Client: Which surface of Terrelysin, from Aspergillus terreus, are we covering with this nanobody?

Target sequence: MDDSQWVSIHIRDRLAQGNITIRESFLYEGQFHSPEDEKKALTEDDIDQLIIPSEGIGEVCARGRRGSEGWMDLFDGEKKICELHWDNRTKRPSNEFEVIDGDKDYKIECSGWSPQAGPLGHVFIDISAAKKKAAAAAAAK

Starting binder: QLQLVESGGGLVQAGGSMRLSCAASRNIRRYTVGWHRQAPGKQRELVAKITPYGTDYADSVKGRFTISRDNTKNTVYLQMNSLKVEDTAVYYCAASKGDSGEIYWGQGTQVTVSS

Structure prediction before any mutation:
């Protein structure tokens, strides 16, 4: 009845070129749903088809009566950017969101979420180039 | 959706070793995957499981069996060493998402340990 435990993950593609895609999304607990309609369930396969273009934003939402816990991998073409993990289950004393194994070629900034009990809330993940931007700028000179 | 196929079973002498494989139709690295066994006339029992957080074993197989995972092949293994006649059973692979997920079962593979 009450779906007060929720997360909305906003993935901002600040790469100069290319799409960010999602692979191997997985919910240990909860249900993915449409950003526009929380009652429209989405599958892990639906999430894995999300394409976030350069300068675009993609949104991944999950909720559940007992909260949610899940993972997904972010890719730039065939190159893995990082793994994301969150735990917003009601049986936990606090919320968890982490960026795992971030590739050194990317700058990955995570903000916005609440570590306290209750909904994990909005998470903002900004992805930009670390070294390739510097090299590209030097080459353009 | 998720399909599991066990292989590697057969006849082995007591004291021997055998490796079972559970091939999955998709990547299962984040699933809870368990090996269960059922001897004639007995209830099916969990033997070993692997989760993203670690492994766990039934007391009767600790130190002799090892569960492992090769995510590049979507395969979970059960290495069985120092086999005993009492290990004779049909071995089943099972996979589920966490505590409340649907359980997917394989068809089983027979392991027979002769004295």
């Amino acid at each position: 009845m009450d779906d007060s435990q929720w997360v909305s993950i906003h993935i901002r593609d600040r790469l100069a070129q290319g799409n960010i895609t999602i692979r191997e999304s997985f919910l240990y607990e909860g249900q993915f749903h449409s950003p526009e309609d929380e009652k429209k369930a989405l599958t892990e396969d639906d999430i894995d088809q999300l394409i976030i273009p350069s300068e675009g934003i993609g949104e991944v939402c999950a909720r559940g009566r007992r909260g949610s816990e899940g993972w997904m991998d972010l890719f730039d073409g065939e190159k893995k950017i990082c793994e994301l993990h969150w735990d917003n289950r009601t049986k936990r004393p606090s919320n968890e969101f982490e960026v795992i194994d971030g590739d050194k070629d990317y700058k990955i900034e995570c903000s916005g979420w609440s570590p306290q009990a209750g909904p994990l809330g909005h998470v903002f993940i900004d992805i930009s180039a670390a070294k390739k931007k510097a090299a590209a700028a030097a080459a353009a000179k | 959706q998720l399909q599991l196929v066990e292989s590697g079973g057969g006849l082995v002498q007591a004291g021997g070793s055998m490796r079972l494989s559970c091939a999955a139709s998709r990547n299962i690295r984040r699933y809870t995957v368990g090996w269960h066994r059922q001897a004639p006339g007995k209830q099916r029992e969990l033997v070993a499981k692997i989760t993203p957080y670690g492994t766990d074993y039934a007391d009767s197989v600790k130190g002799r069996f090892t569960i492992s995972r090769d995510n590049t092949k979507n395969t979970v293994y059960l290495q069985m060493n120092s086999l005993k006649v009492e290990d004779t059973a049909v071995y089943y692979c099972a996979a589920s998402k966490g505590d409340s997920g649907e359980i997917y079962w394989g068809q089983g593979t027979q392991v027979t340990v002769s004295s």

Consultant: The modelled site spans several strands and adjoining loops, with aromatic, acidic and basic side chains. Every structure and outcome here comes from computation, not measurement. Numbering runs sequentially along each chain, with no antibody scheme, and each variant is compared with the parent, meaning the best design so far.

Client: Is G98V, in the binder's CDR3, likely to hurt the interaction?

Consultant: Yes, it is predicted to hurt. Neither design has a reliable pose, so contacts cannot explain why.

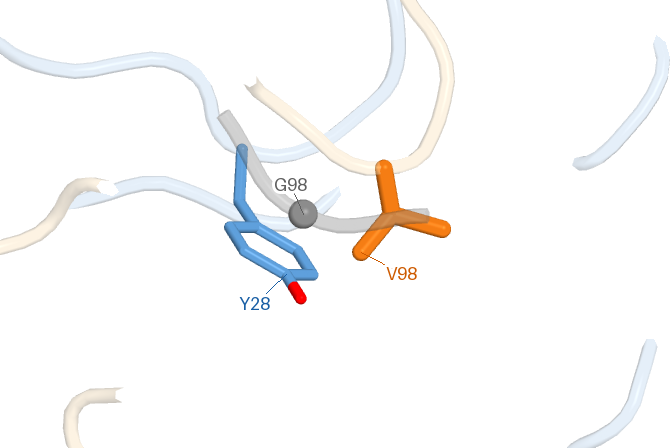
G98V and target Y28, with the old residue gray, the new one orange and the target blue. Each close-up shows one of several predicted models, with close polar atoms joined by dashes; only those that persist from model to model count as bonds in the text.

Client: Evaluate the effect of Y31M, in CDR1, on affinity.

Consultant: Predicted affinity decreases. A flexible side chain replaces an aromatic ring, but the binder's placement is too uncertain to identify a lost contact.

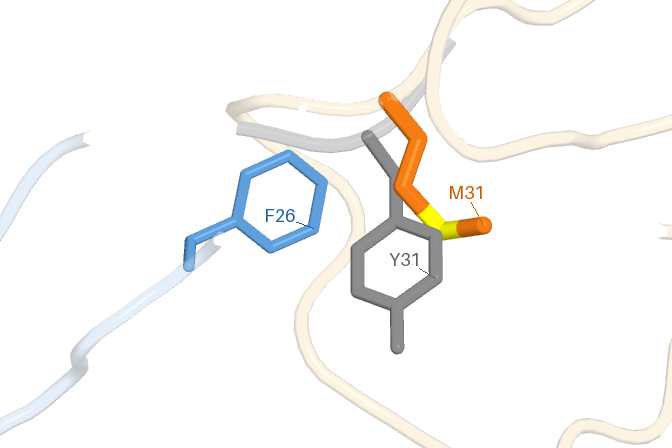
Y31M with target F26.

Client: How's binding affected by K97V, in CDR3?

Consultant: Negatively, in the prediction. Valine gives up lysine's reach and positive charge, though without a trustworthy pose I cannot say which matters.

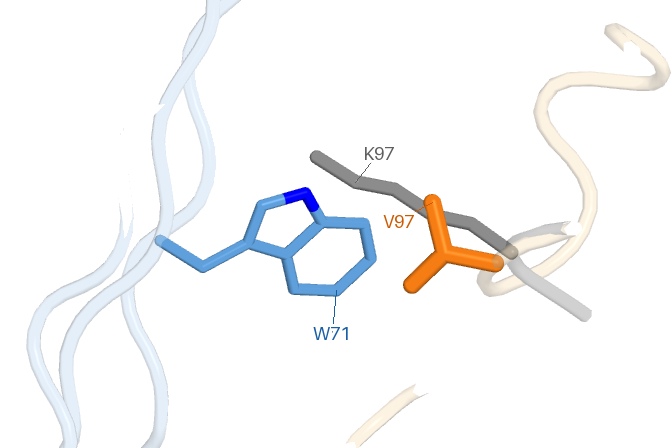
K97V with target W71, the old binder laid onto the new pose.

Client: Is the interaction likely to be reinforced by R26H/R30M/S100E?

Consultant: No, it is expected to be undermined. CDR1 loses two arginines and CDR3 gains an acid. The loss of net positive charge may be unfavorable, but the pose remains unresolved and no substitution is isolated.

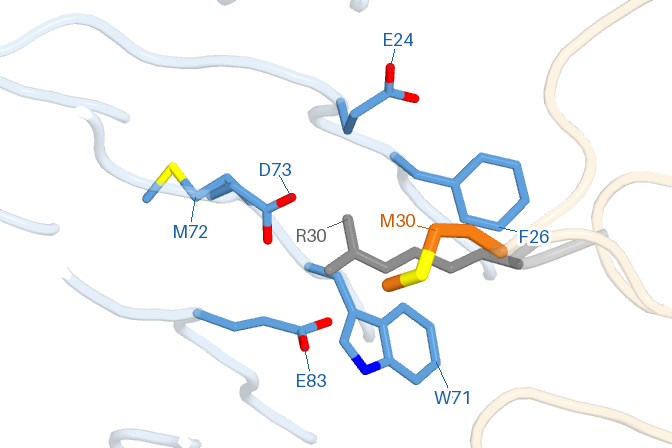
R30M with target E24, F26, W71, D73 and E83.

Client: How does Y53R, in CDR2, fare against the parent?

Consultant: It fares slightly better in the prediction and becomes the parent. A credible pose now appears, with binder R53 forming salt bridges to target E69, D87 and E96. Arginine plausibly suits this acidic cluster better than neutral tyrosine, while repulsion from nearby target R89 and R92 may limit the benefit.

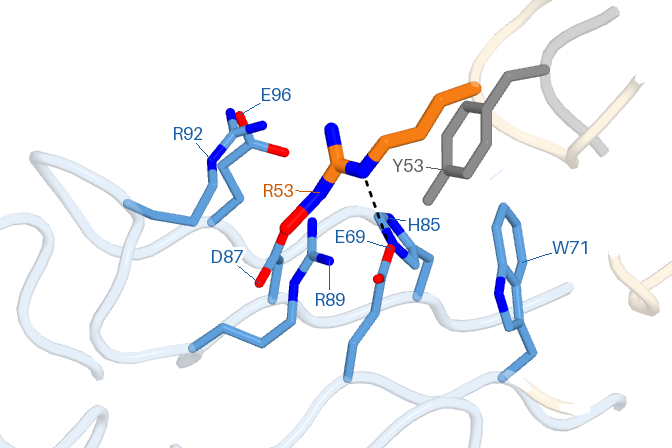
Y53R with target E69, D87, R89, R92 and E96.

Client: Would swapping the parent for P52L/K97R improve our hit?

Consultant: No, it is predicted to be a lateral change, so the parent stays. In CDR2, leucine rests against target W71 as proline does. Binder R97 keeps lysine's contact with target F26 and salt bridge to E44, adding packing against Y28 and a hydrogen bond to the L27 backbone. Other contacts also form, but binder T32 loses its hydrogen bond to target Y28, and binder R53 its bridge to target D87. Gains and losses may cancel.

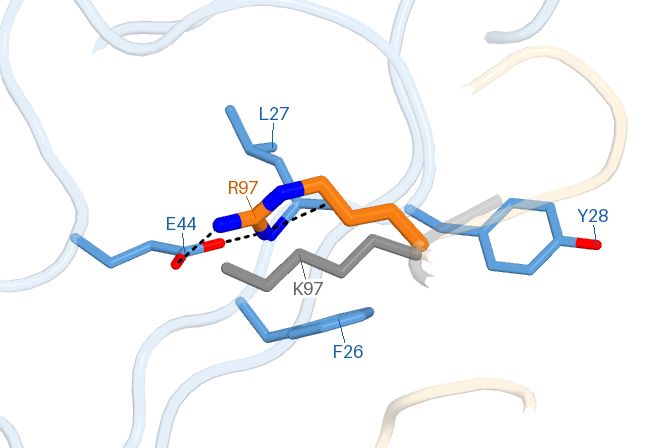
K97R with target F26, L27, Y28 and E44.

Client: Is G54D/K97R likely to hurt the interaction?

Consultant: No, it is actually predicted to help, and both substitutions carry forward. Binder R97 again adds contacts with target Y28 and the L27 backbone, plausibly because its broad guanidinium group can both pack and donate hydrogen bonds. D54, in CDR2, has no persistent target contact, like the glycine it replaces. Elsewhere, binder R30 and S100 gain hydrogen bonds to target Y28 and E29 respectively, while binder R53 trades target E69 and D87 for E98 and moves away from R89. Neither substitution can take sole credit.

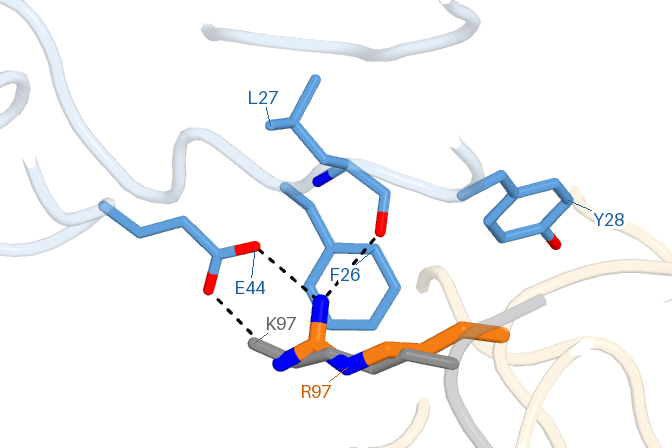
K97R alongside target F26, L27, Y28 and E44.

Client: Evaluate the effect of G98W/D99E, in CDR3, on affinity.

Consultant: Predicted affinity decreases sharply. In the parent, binder G98 grazes target Y28 and binder D99 forms a salt bridge with target K91; the variant has no dependable pose. Tryptophan may crowd the interface or restrict the loop, although the longer acid could contribute too.

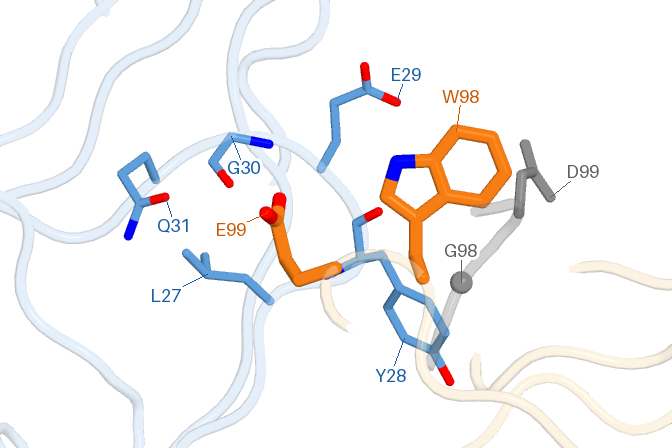
G98W/D99E with target L27, Y28 and E29, the old binder laid onto the new pose.

Client: How's binding affected by T51D, in CDR2?

Consultant: Negatively, as modelled. Either residue only brushes target Y28. Binder P52 gains packing against that tyrosine, but binder T32 loses its hydrogen bond to it and R97 its packing, so the cost may be indirect.

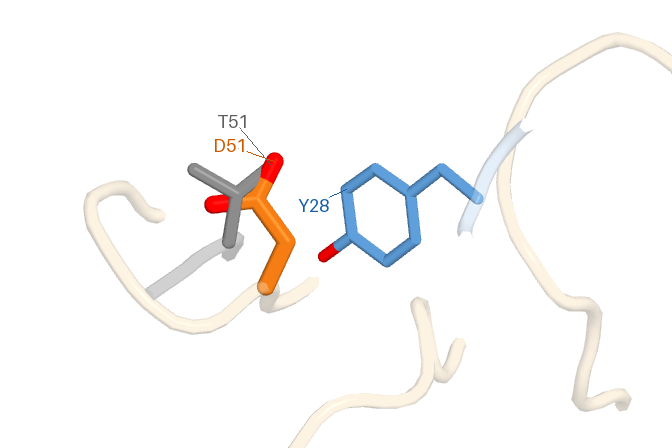
T51D with target Y28.

Client: Is the interaction likely to be reinforced by I28V/T51D/I103P?

Consultant: No, it is predicted to be undermined. Binder positions 28, in CDR1, and 103, in CDR3, make no lasting target contact before or after, and position 51 still just skims target Y28. Binder T32 gains packing against Y28, but R30 loses its backbone hydrogen bond there and R97 its packing. Binder R53 returns from target E98 to E69 and D87. Disturbance around Y28 may matter, but the blame cannot be assigned to one substitution.

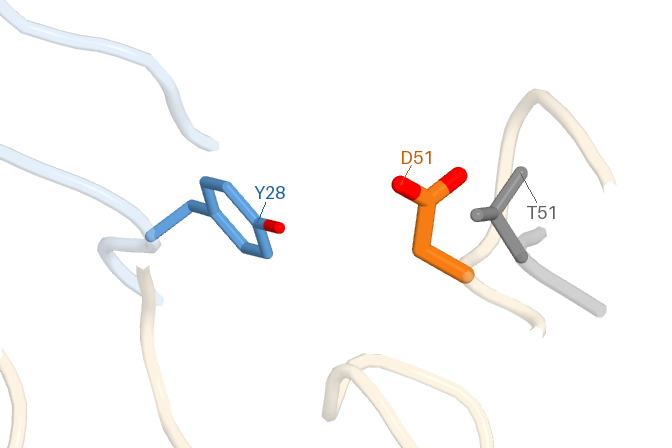
T51D alongside target Y28.

Client: How does V33T/T51D/P52L fare against the parent?

Consultant: It fares slightly better in the prediction, and all three carry forward. Binder position 33, in CDR1, has no regular target contact either way, position 51 still lightly touches target Y28, and L52 keeps proline's packing against target W71. The pose shifts: binder R53 regains target E69 and D87, approaching R89 again, while binder R29 loses its bridges to target E24 and D73 but escapes the like charge of K80. Since T51D alone is unfavorable, the gain seems to depend on its companions.

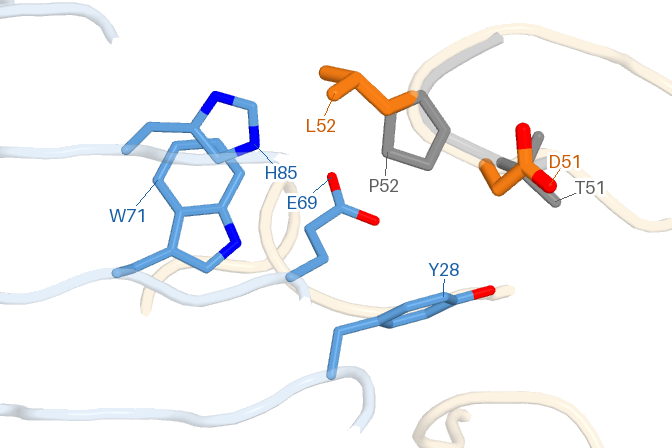
T51D/P52L with target Y28, E69, W71 and H85, the old binder laid onto the new pose.

Client: Would swapping the parent for R26E/D99Y improve our hit?

Consultant: No, it is a large predicted setback. The parent's R26, in CDR1, forms a salt bridge with target E24, and its D99 now only grazes target R66. The variant cannot be placed reliably. Putting an acid opposite E24 is a plausible cause, but the bulky tyrosine may share responsibility.

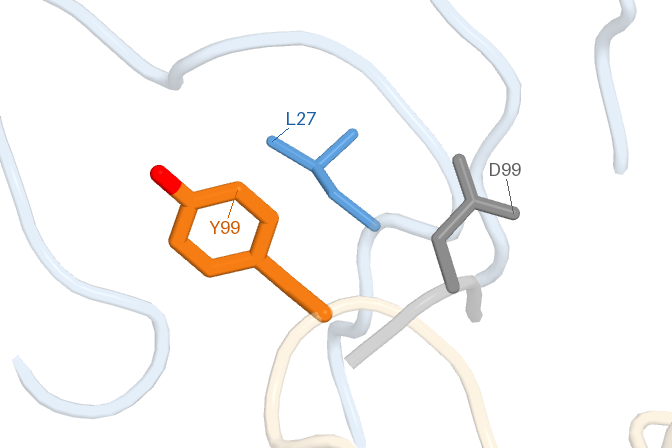
D99Y with target L27, the old binder laid onto the new pose.

Client: Is I28V on its own likely to hurt the interaction?

Consultant: No, it is expected to help, and this variant becomes the parent. Neither isoleucine nor valine holds a target contact, so contacts do not explain the gain. The smaller side chain might let CDR1 settle differently.

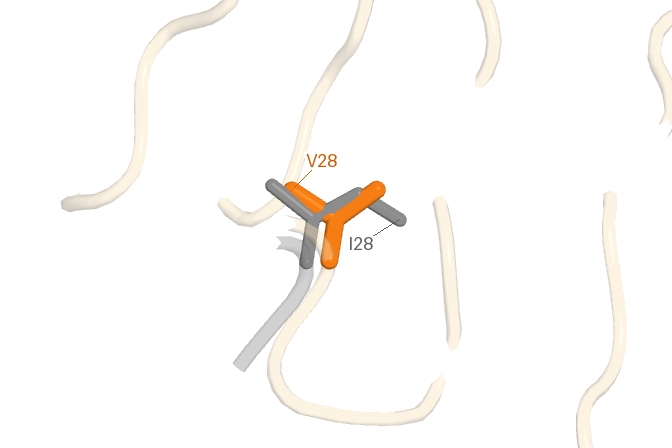
I28V, with no target residue close enough to be drawn.

Client: Evaluate the effect of T32W, in CDR1, on affinity.

Consultant: Computed affinity decreases greatly. The parent's threonine hydrogen-bonds to target Y28, whereas tryptophan leaves no convincing pose. A large ring system probably cannot fit where that small hydroxyl side chain sits.

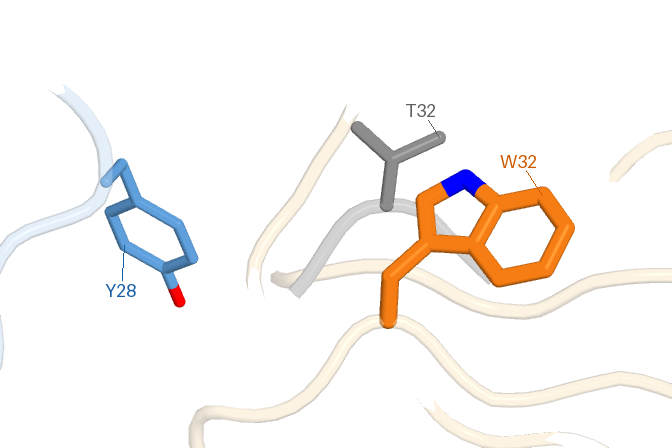
T32W with target Y28.

Client: How's binding affected by T32F?

Consultant: Very negatively, as predicted. Phenylalanine lacks the hydroxyl, and the hydrogen bond to target Y28 gives way to a glancing contact. The pose shifts, separating binder L52 from target W71 and binder R53 from target E69. Binder R26 switches from target E24 to D45, and binder N27 picks up E24. Together with T32W, this suggests that the position needs a small, polar residue.

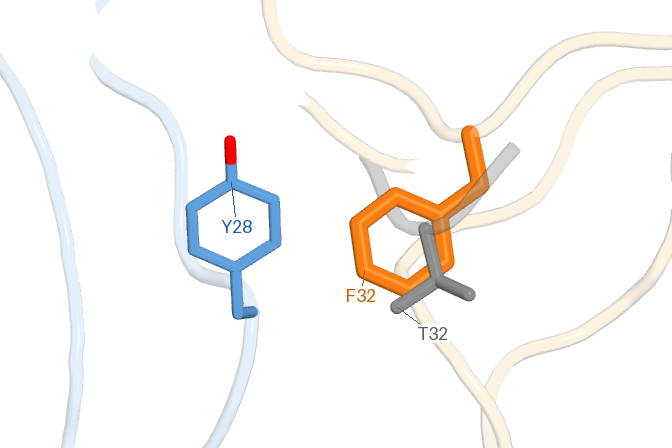
T32F with target Y28.

Client: Which design is best overall?

Consultant: The one carrying I28V/V33T/T51D/P52L/Y53R/G54D/K97R. It is predicted to be far better than the start, with moderate confidence in its interface.

Final binder: QLQLVESGGGLVQAGGSMRLSCAASRNVRRYTTGWHRQAPGKQRELVAKIDLRDTDYADSVKGRFTISRDNTKNTVYLQMNSLKVEDTAVYYCAASRGDSGEIYWGQGTQVTVSS

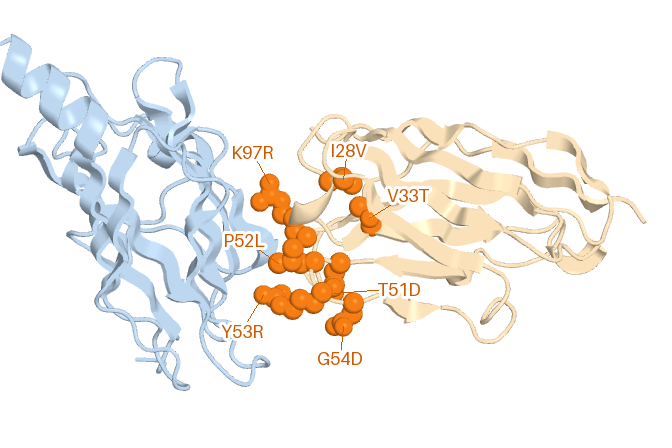
The final complex, with the target pale blue, the binder pale orange and side chains that differ from the start as orange spheres.

Client: What does this target want from a binder?

Consultant: The predictions favor arginines facing its acids. Binder R26 pairs with target E24, binder R30 with target D73 and E83, binder R53 with target E69, D87 and E96, and binder R97 with target E44. They also favor side chains that cover its aromatic rings: binder R30, Y31 and R97 lie against target F26, and binder R30 and L52 against target W71.

Around target Y28, the preference appears to be for small residues that hydrogen-bond, with binder T32 and the backbone of binder G98 filling that role. The predictions argue against bulk at binder positions 32 and 98, against losing the ring at 31, and against removing positive charges that face the target's acids.